# Which replacements suit a nanobody against a thioredoxin family protein?

A loop aspartate stands out on the target, a thioredoxin family protein from a Flavobacteriaceae bacterium: the starting nanobody's CDR2 surrounds it with hydrogen bonds. All structures here are computed rather than measured, so every effect on binding is a prediction.

Target sequence: MARFGDLIDIEVPVLLEFYIEQDEISNTMYPVLKDVANALGKKAKVIKIDLEKNNKLAEALRIKGAPTLMIYKRGEMKWRQSGDEDANSLIDRLKDFCEN

Starting nanobody: QVQLVESGGGLVQAGGSLRLSCAASGAVSSLSAMTWFRQAPGKEREFVAAVGLNSGYSTYLPSVKGRFTISRDNAKNTVYLQMSSLKPEDTAVYYCGGVERSGWSYKEKYKYWGQGTQVTVSS

Co-folded model of the target and the binder:
Amino acid sequence: MARFGDLIDIEVPVLLEFYIEQDEISNTMYPVLKDVANALGKKAKVIKIDLEKNNKLAEALRIKGAPTLMIYKRGEMKWRQSGDEDANSLIDRLKDFCEN
Amino acid sequence: QVQLVESGGGLVQAGGSLRLSCAASGAVSSLSAMTWFRQAPGKEREFVAAVGLNSGYSTYLPSVKGRFTISRDNAKNTVYLQMSSLKPEDTAVYYCGGVERSGWSYKEKYKYWGQGTQVTVSS
């Protein structure tokens, strides 16, 4: 897997979901992220990161549980939220960063 | 602090229906999800259904998919489990669980539980 820094230091906004495999609440995000990716296409990137396979990163980012959502652009965190979110809200947030 | 109270359990014949309710009170805005689990005598607690409180999407135990529906009424801070086509193997105590948005370890998923409601399905 590419280094975390390489994933988030790109010109389009990056939506990250930190998830736990077979977690019932993380699983509610799958259709949400599909809708976001379909709506924004190449204007944003959607990446899922397995928390249990990335323990050191989770500790460094102080992630307490799953799902945890983050938006990065050019290596800078622009927003984060613990818990799930709906697609329209995420699309709206990502659009704020697509042109900058 | 969140309190969860289940209701709606009872005795029903196979093929019948029940609707369980889970009323949430207290700091309900701190929840990210609500779930149903069940526990039959001598068995471990088993996941049944969950709903993401922001996403609105639900997930189900495969054996109940198509028979059970989880839903919610935001105005009442209440989550429902509509159970239909009930089978004797659905007999269990049903528990409502709550997942707090923050302040918990990612290995500790469910912080709040109700007292449980008994569902008994006779053949």
């Amino acid at each position: 897997m590419a280094r975390f820094g390489d994933l988030i230091d790109i010109e389009v906004p990056v939506l990250l979901e930190f998830y736990i495999e077979q977690d019932e609440i993380s699983n509610t995000m799958y259709p949400v992220l599909k809708d976001v990716a379909n709506a924004l296409g190449k204007k944003a990137k959607v990446i899922k990161i397995d928390l249990e396979k990335n323990n050191k990163l989770a500790e460094a980012l102080r992630i307490k549980g799953a799902p945890t959502l983050m938006i990065y652009k050019r290596g800078e965190m622009k927003w984060r939220q613990s818990g799930d979110e709906d697609a329209n809200s995420l699309i709206d947030r990502l659009k704020d960063f697509c042109e900058n | 602090q969140v309190q969860l109270v289940e209701s709606g359990g009872g005795l029903v014949q196979a093929g019948g229906s029940l609707r369980l309710s889970c009323a949430a009170s207290g700091a309900v805005s701190s929840l990210s999800a609500m779930t149903w689990f069940r526990q039959a005598p001598g068995k471990e607690r088993e996941f049944v259904a969950a709903v993401g409180l922001n996403s609105g999407y639900s997930t189900y135990l495969p054996s109940v998919k198509g028979r059970f529906t989880i839903s919610r009424d935001n105005a009442k801070n209440t989550v429902y489990l509509q159970m239909s086509s009930l089978k004797p193997e659905d007999t269990a105590v049903y528990y409502c669980g709550g997942v707090e948005r923050s302040g918990w370890s990612y290995k500790e998923k469910y912080k709040y539980w109700g007292q449980g409601t008994q569902v008994t399905v006779s053949s």

Numbering is sequential along each chain and follows no antibody scheme. The aspartate is target D84. Every replacement is in the binder, and each mutant is made from and compared with the reference, the best design so far.

## 1. N54R/S55N/K109R

Binder N54 and S55 in CDR2 hydrogen-bond to target D84, while K109 in CDR3 forms salt bridges with target D23 and E24. Is N54R/S55N/K109R predicted to be deleterious to binding?

Prediction: No; it is advantageous, and this mutant becomes the reference. R54 pairs with target E85, and N55 adds contacts with target T28 and V32. R109 gives up target E24 but keeps D23 and bonds to the A66 backbone. Longer polar side chains probably reach more partners, though their contributions are not separated here.

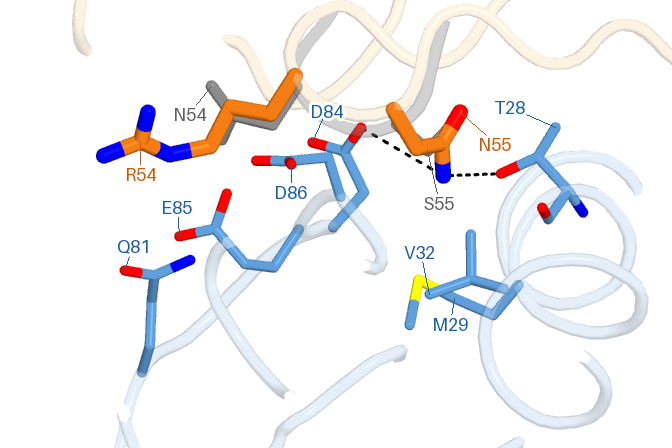
S55N and N54R, with old side chains gray and new ones orange, near target T28, V32, D84 and E85 in blue. These views use one predicted model apiece and draw its polar contacts as dashes; some don't hold up in repeat predictions, and the text doesn't count them.

## 2. A33I/T35M/R109K

In CDR1, A33 rests against target I25 and T35 grazes it; R109 holds target D23 and A66. Good or bad for modelled binding: A33I/T35M/R109K?

Prediction: Very bad, so the reference stays. No reliable pose emerges. Bulkier side chains may crowd target I25, but the blame cannot be assigned.

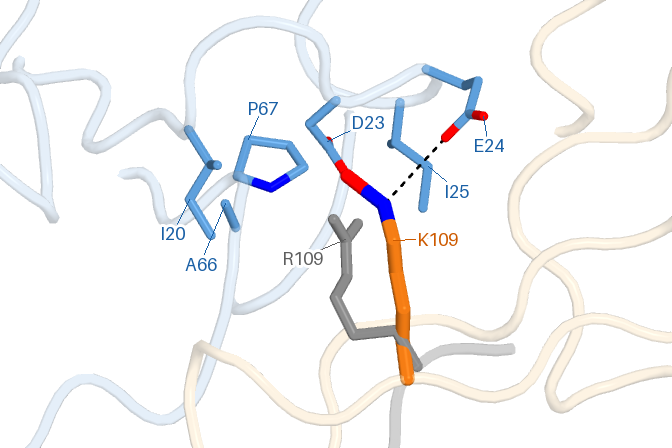
R109K near target D23, E24 and A66.

## 3. Y57D

Binder Y57 in CDR2 lies across target T28, P31 and V32 and hydrogen-bonds to D35. Is Y57D expected to make the nanobody bind better?

Prediction: No, it binds far worse, and the complex cannot be modelled with confidence. Aspartate probably leaves this largely nonpolar helix face uncovered and repels target D35.

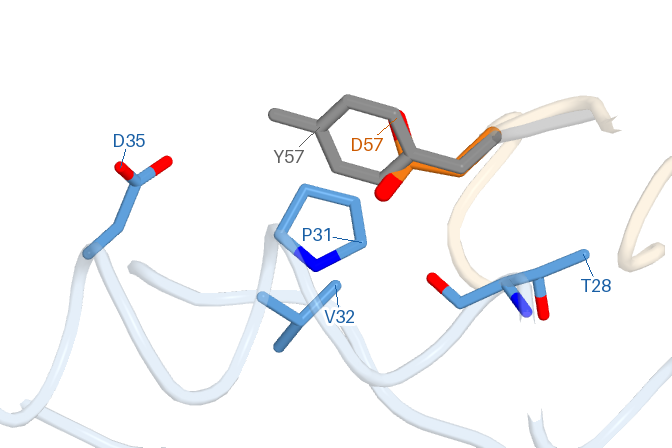
Y57D near target T28, P31, V32 and D35.

## 4. Y57R

The same tyrosine covers the target helix and reaches its D35. Is Y57R predicted to be deleterious to binding?

Prediction: Yes, deleterious. Arginine keeps the helix contacts and forms a salt bridge with target D35, while binder R54 gains contacts at target Q81, S82 and D84. The contacts alone do not explain the loss; perhaps an uncharged ring suits proline and valine better than a flexible, charged chain.

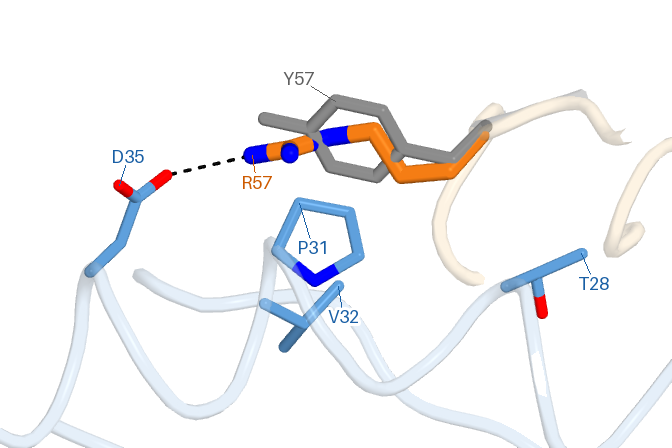
Y57R beside target T28, P31, V32 and D35.

## 5. S58A/R109S/Y110T

Binder S58 brushes target T28, R109 holds target D23 and A66, and Y110 lightly meets target D23 through I25. Good or bad for modelled binding: S58A/R109S/Y110T?

Prediction: Very bad, with no dependable pose. Serine cannot supply arginine's salt bridge, a plausible cause, although the other replacements may contribute.

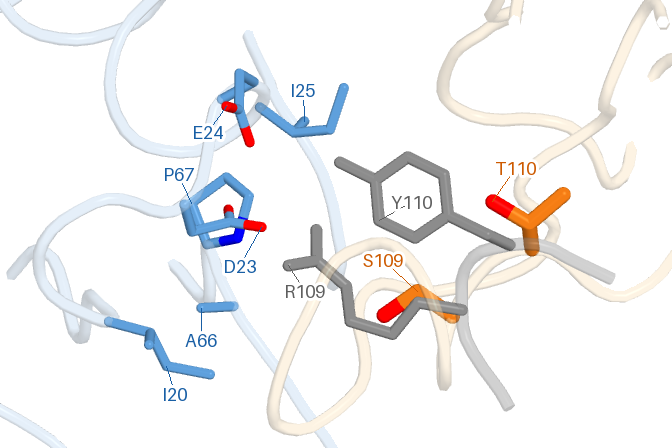
R109S and Y110T near target D23, E24, I25 and A66.

## 6. R109Y

Binder R109 pairs with target D23 and hydrogen-bonds to the A66 backbone. Is R109Y expected to improve binding?

Prediction: No, it binds worse. Tyrosine touches both residues and keeps the backbone bond, but the salt bridge disappears, as does binder W104's bond to the target I63 backbone. Positive charge seems valuable beside this acidic stretch.

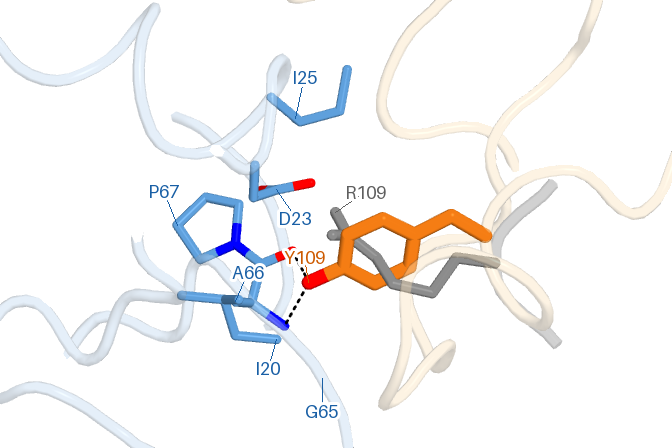
R109Y beside target D23 and A66.

## 7. R54A/N55S/S102D

Binder R54 engages target D84 and E85, N55 spans target T28, V32 and D84, and S102 in CDR3 skims target K64 and S82. Is R54A/N55S/S102D predicted to be deleterious?

Prediction: Yes, deleterious. The shortened CDR2 residues keep target D84 but lose E85, T28 and V32. Those losses probably outweigh D102's contact with target K64 and binder Y110's new bonds to target D23 and E24.

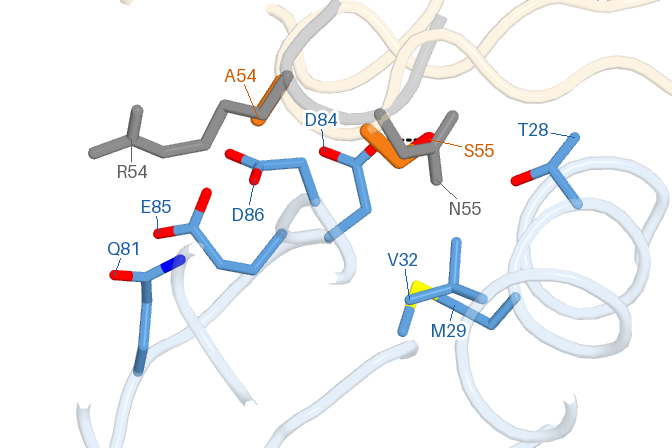
N55S and R54A near target T28, V32, D84 and E85.

## 8. T59N

Binder T59 in CDR2 bonds to the target E24 backbone and sits against N27 and T28. Good or bad for modelled binding: T59N?

Prediction: Bad. Asparagine hardly reaches those residues, and new bonds from binder R54 and Y110 do not compensate. Threonine's branched shape may fit the helix better.

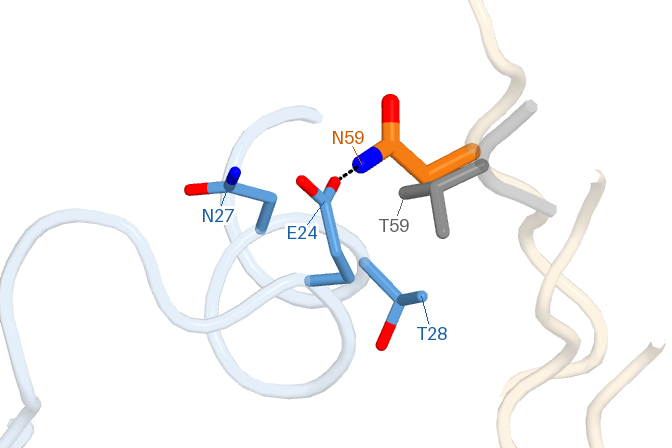
T59N beside target E24, N27 and T28.

## 9. N55S

Binder N55 hydrogen-bonds to target T28 and D84 and touches V32. Is N55S expected to make the nanobody bind better?

Prediction: No, it binds worse. Serine retains only target D84. This isolated reversal supports asparagine, probably because it is long enough to link the target's helix and loop.

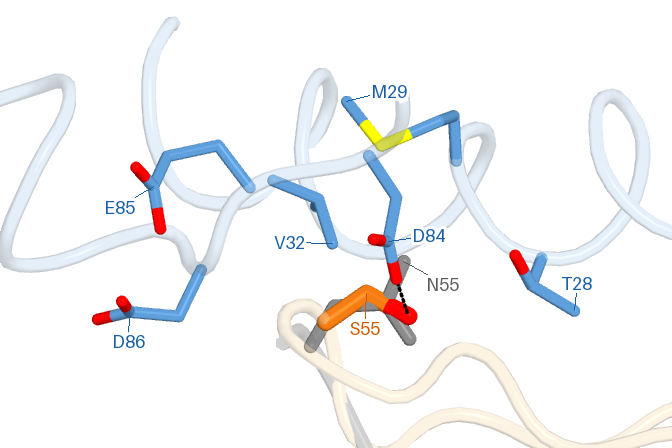
N55S near target T28, V32 and D84.

## 10. A50K/Y57K/R109A

Binder A50 in CDR2 grazes target I25, Y57 covers the helix around target P31, and R109 holds target D23 and A66. Is A50K/Y57K/R109A predicted to be deleterious?

Prediction: Yes, severely, and the pose is uncertain. Losing both the ring and the salt bridge is a likely cause, and lysine may also fit poorly beside nonpolar target I25.

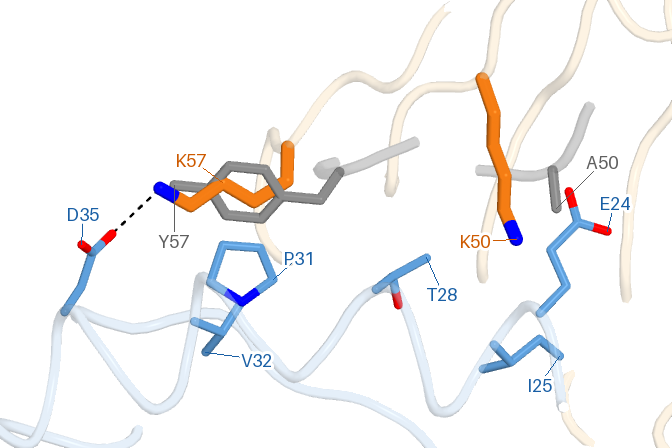
Y57K and A50K near target I25, T28, P31 and D35.

## 11. S32K/L53H/Y57L

Binder S32 in CDR1 and the backbone of L53 in CDR2 bond to target D84; Y57 contacts target T28, P31, V32 and D35. Good or bad for modelled binding: S32K/L53H/Y57L?

Prediction: Neither good nor bad, so the reference stays. K32 bonds to the target A66 backbone instead, H53 keeps the backbone bond, and L57 only skims the helix. Binder R54 gains contacts while N55, V99 and G103 lose some, so gains and losses may cancel.

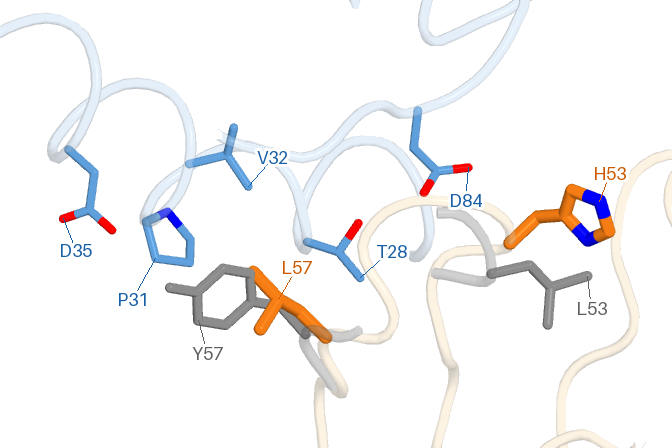
Y57L and L53H near target T28, P31, V32 and D84.

## 12. S102D

Binder S102 makes only faint contact with target K64 and S82. Is S102D expected to improve binding?

Prediction: Yes, binding goes up, and this mutant becomes the reference. Aspartate settles against target K64 and hydrogen-bonds to S82, its charge probably complementing the lysine. The CDR2 replacements in mutant 7 apparently mask this benefit.

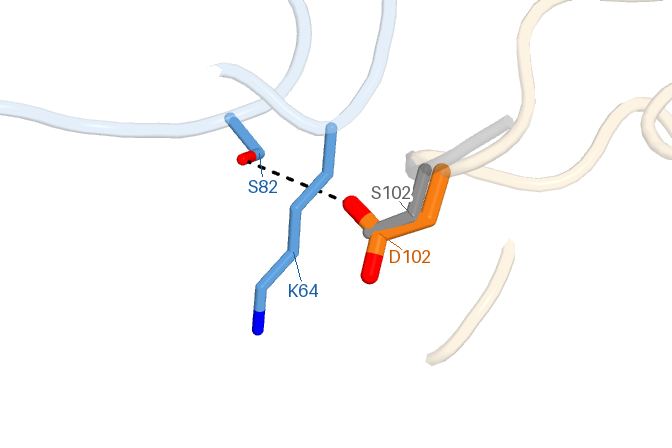
S102D beside target K64 and S82.

## 13. A33G

The methyl group of binder A33 rests against target I25. Is A33G predicted to be deleterious to binding?

Prediction: No; it is advantageous, and the reference now carries it. Glycine scarcely meets target I25. Binder R101 gains packing against target S82, and T59 shifts its bond from the backbone of target E24 to the side chain, while binder N55 and Y110 lose bonds. The contacts offer no clear explanation; extra room may let the interface settle.

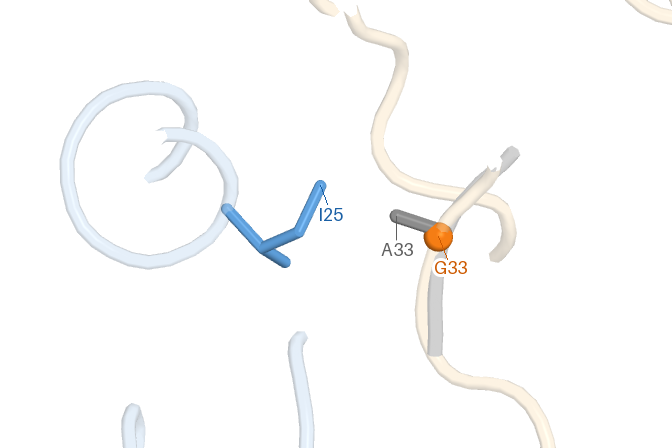
A33G beside target I25.

## 14. L53I/S58N/D102E

Binder L53 bonds through its backbone to target D84, S58 brushes target T28, and D102 engages target K64 and S82. Good or bad for modelled binding: L53I/S58N/D102E?

Prediction: Very bad. I53 keeps its bond, N58 has no stable contact, and E102 keeps target K64 but loses S82. Binder R101's packing against target S82 and T59's bond to target E24 also vanish. Glutamate may be too long, though its effect is not isolated.

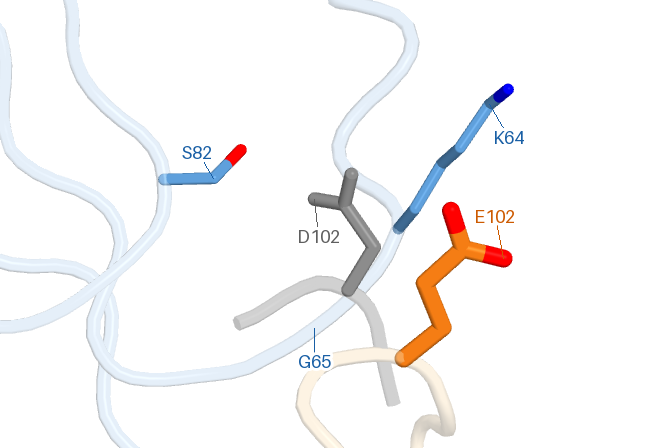
D102E near target K64, G65 and S82.

## 15. D102Y/W104Y/R109M

In CDR3, D102 engages target K64 and S82, W104 nestles against target L51, A58 and G65, and R109 holds target D23 and A66. Is D102Y/W104Y/R109M expected to improve binding?

Prediction: No, it binds far worse. Y102 retains only target K64, Y104 shifts toward target I63 and K64, and M109 touches target I20 and D23 without a salt bridge. Lost charge pairing and a smaller ring at 104 may both matter.

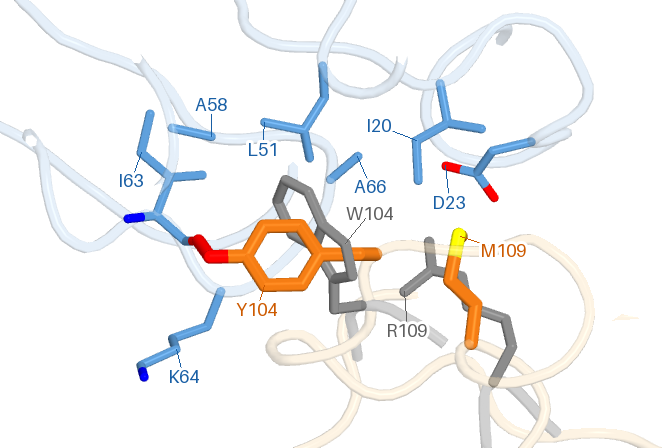
W104Y and R109M near target D23, L51, A58 and I63.

## 16. T59I

Binder T59 now hydrogen-bonds to target E24 and touches N27. Is T59I predicted to be deleterious?

Prediction: No, it is neutral, and the reference keeps threonine. Isoleucine lies against target N27 and T28, while binder Y110 takes up a bond to target E24. Given asparagine's result, branched shape may matter more here than the hydroxyl.

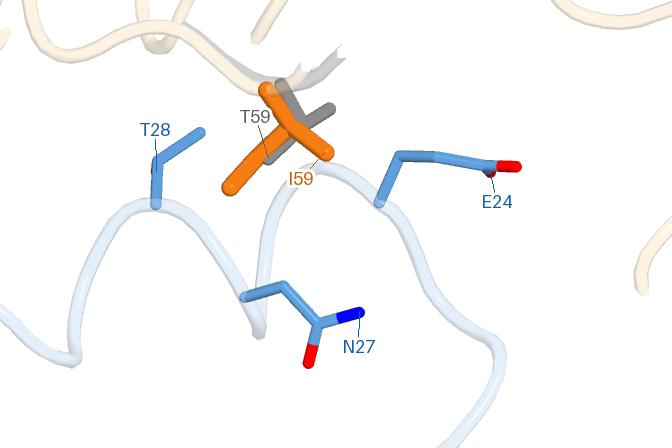
T59I beside target E24, N27 and T28.

## 17. D102A

Binder D102 touches target K64 and hydrogen-bonds to S82. Good or bad for modelled binding: D102A?

Prediction: Bad. Alanine only grazes target K64 and G65, and binder R101 loses its packing against target S82. The carboxylate probably helps seat this part of CDR3.

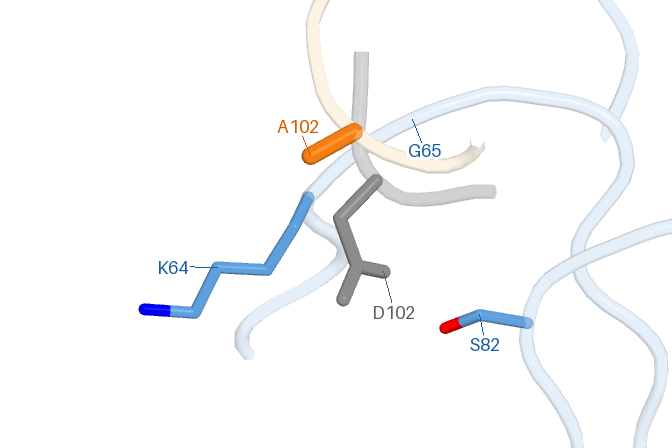
D102A near target K64, G65 and S82.

## 18. R54F

Binder R54 hydrogen-bonds with target D84 and lies against both D84 and E85. Is R54F expected to make the nanobody bind better?

Prediction: No, it binds far worse. Phenylalanine keeps its own backbone bond to target D84 but loses the bond to that residue's backbone and the E85 contact. A bulky nonpolar ring probably suits this acidic loop poorly.

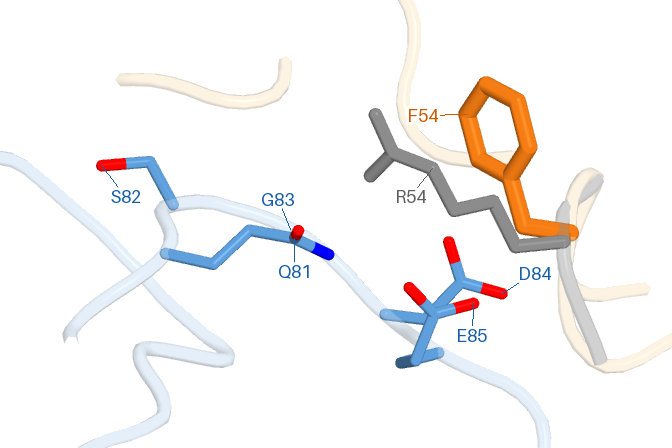
R54F near target S82, D84 and E85.

## 19. L53Y/R54I/N55L

Binder L53, R54 and N55 all hydrogen-bond to target D84, and N55 also bonds to target T28. Is L53Y/R54I/N55L predicted to be deleterious?

Prediction: Yes, severely. Y53 has no lasting contact, I54 hardly reaches the loop, and L55 leans on target D84 through D86 without hydrogen bonds. Binder Y57 and T59 lose contacts while W104 and S105 find new ones, suggesting that the nanobody shifts once its polar grip is gone.

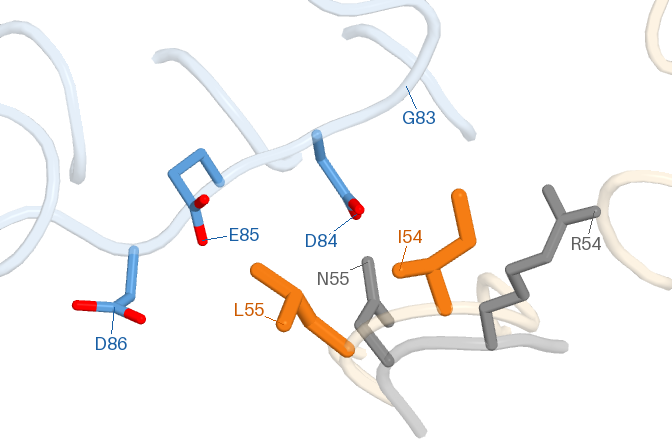
N55L and R54I near target G83, D84, E85 and D86, with the old binder laid onto the new pose.

## Which design comes out best?

Mutant 13, carrying A33G/N54R/S55N/S102D/K109R, is predicted to bind far better than the start, with a confidently modelled interface.

Final sequence: QVQLVESGGGLVQAGGSLRLSCAASGAVSSLSGMTWFRQAPGKEREFVAAVGLRNGYSTYLPSVKGRFTISRDNAKNTVYLQMSSLKPEDTAVYYCGGVERDGWSYKERYKYWGQGTQVTVSS

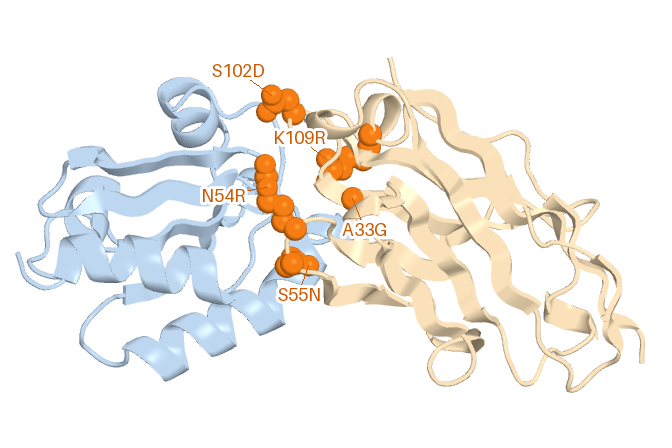
The final complex, with the target pale blue, the binder pale orange and side chains that differ from the start as orange spheres.

## What does this target want from a binder?

The predictions favor a polar CDR2 whose backbone at 53 to 55 grips target D84, with arginine at 54 beside target E85 and asparagine at 55 reaching target T28. Along the target helix, they favor tyrosine at binder position 57 and a branched threonine or isoleucine at 59. Glycine does best at 33, facing target I25.

In CDR3, they favor complementary charges: aspartate at 102 by target K64 and S82, and arginine at 109 by target D23. Binder W104 covers target L51 and A58, though it is never replaced alone.

The predictions argue against bulky nonpolar residues facing the acidic loop, charged residues at binder position 57, serine at 55, asparagine at 59, and removing the charge at 102 or 109.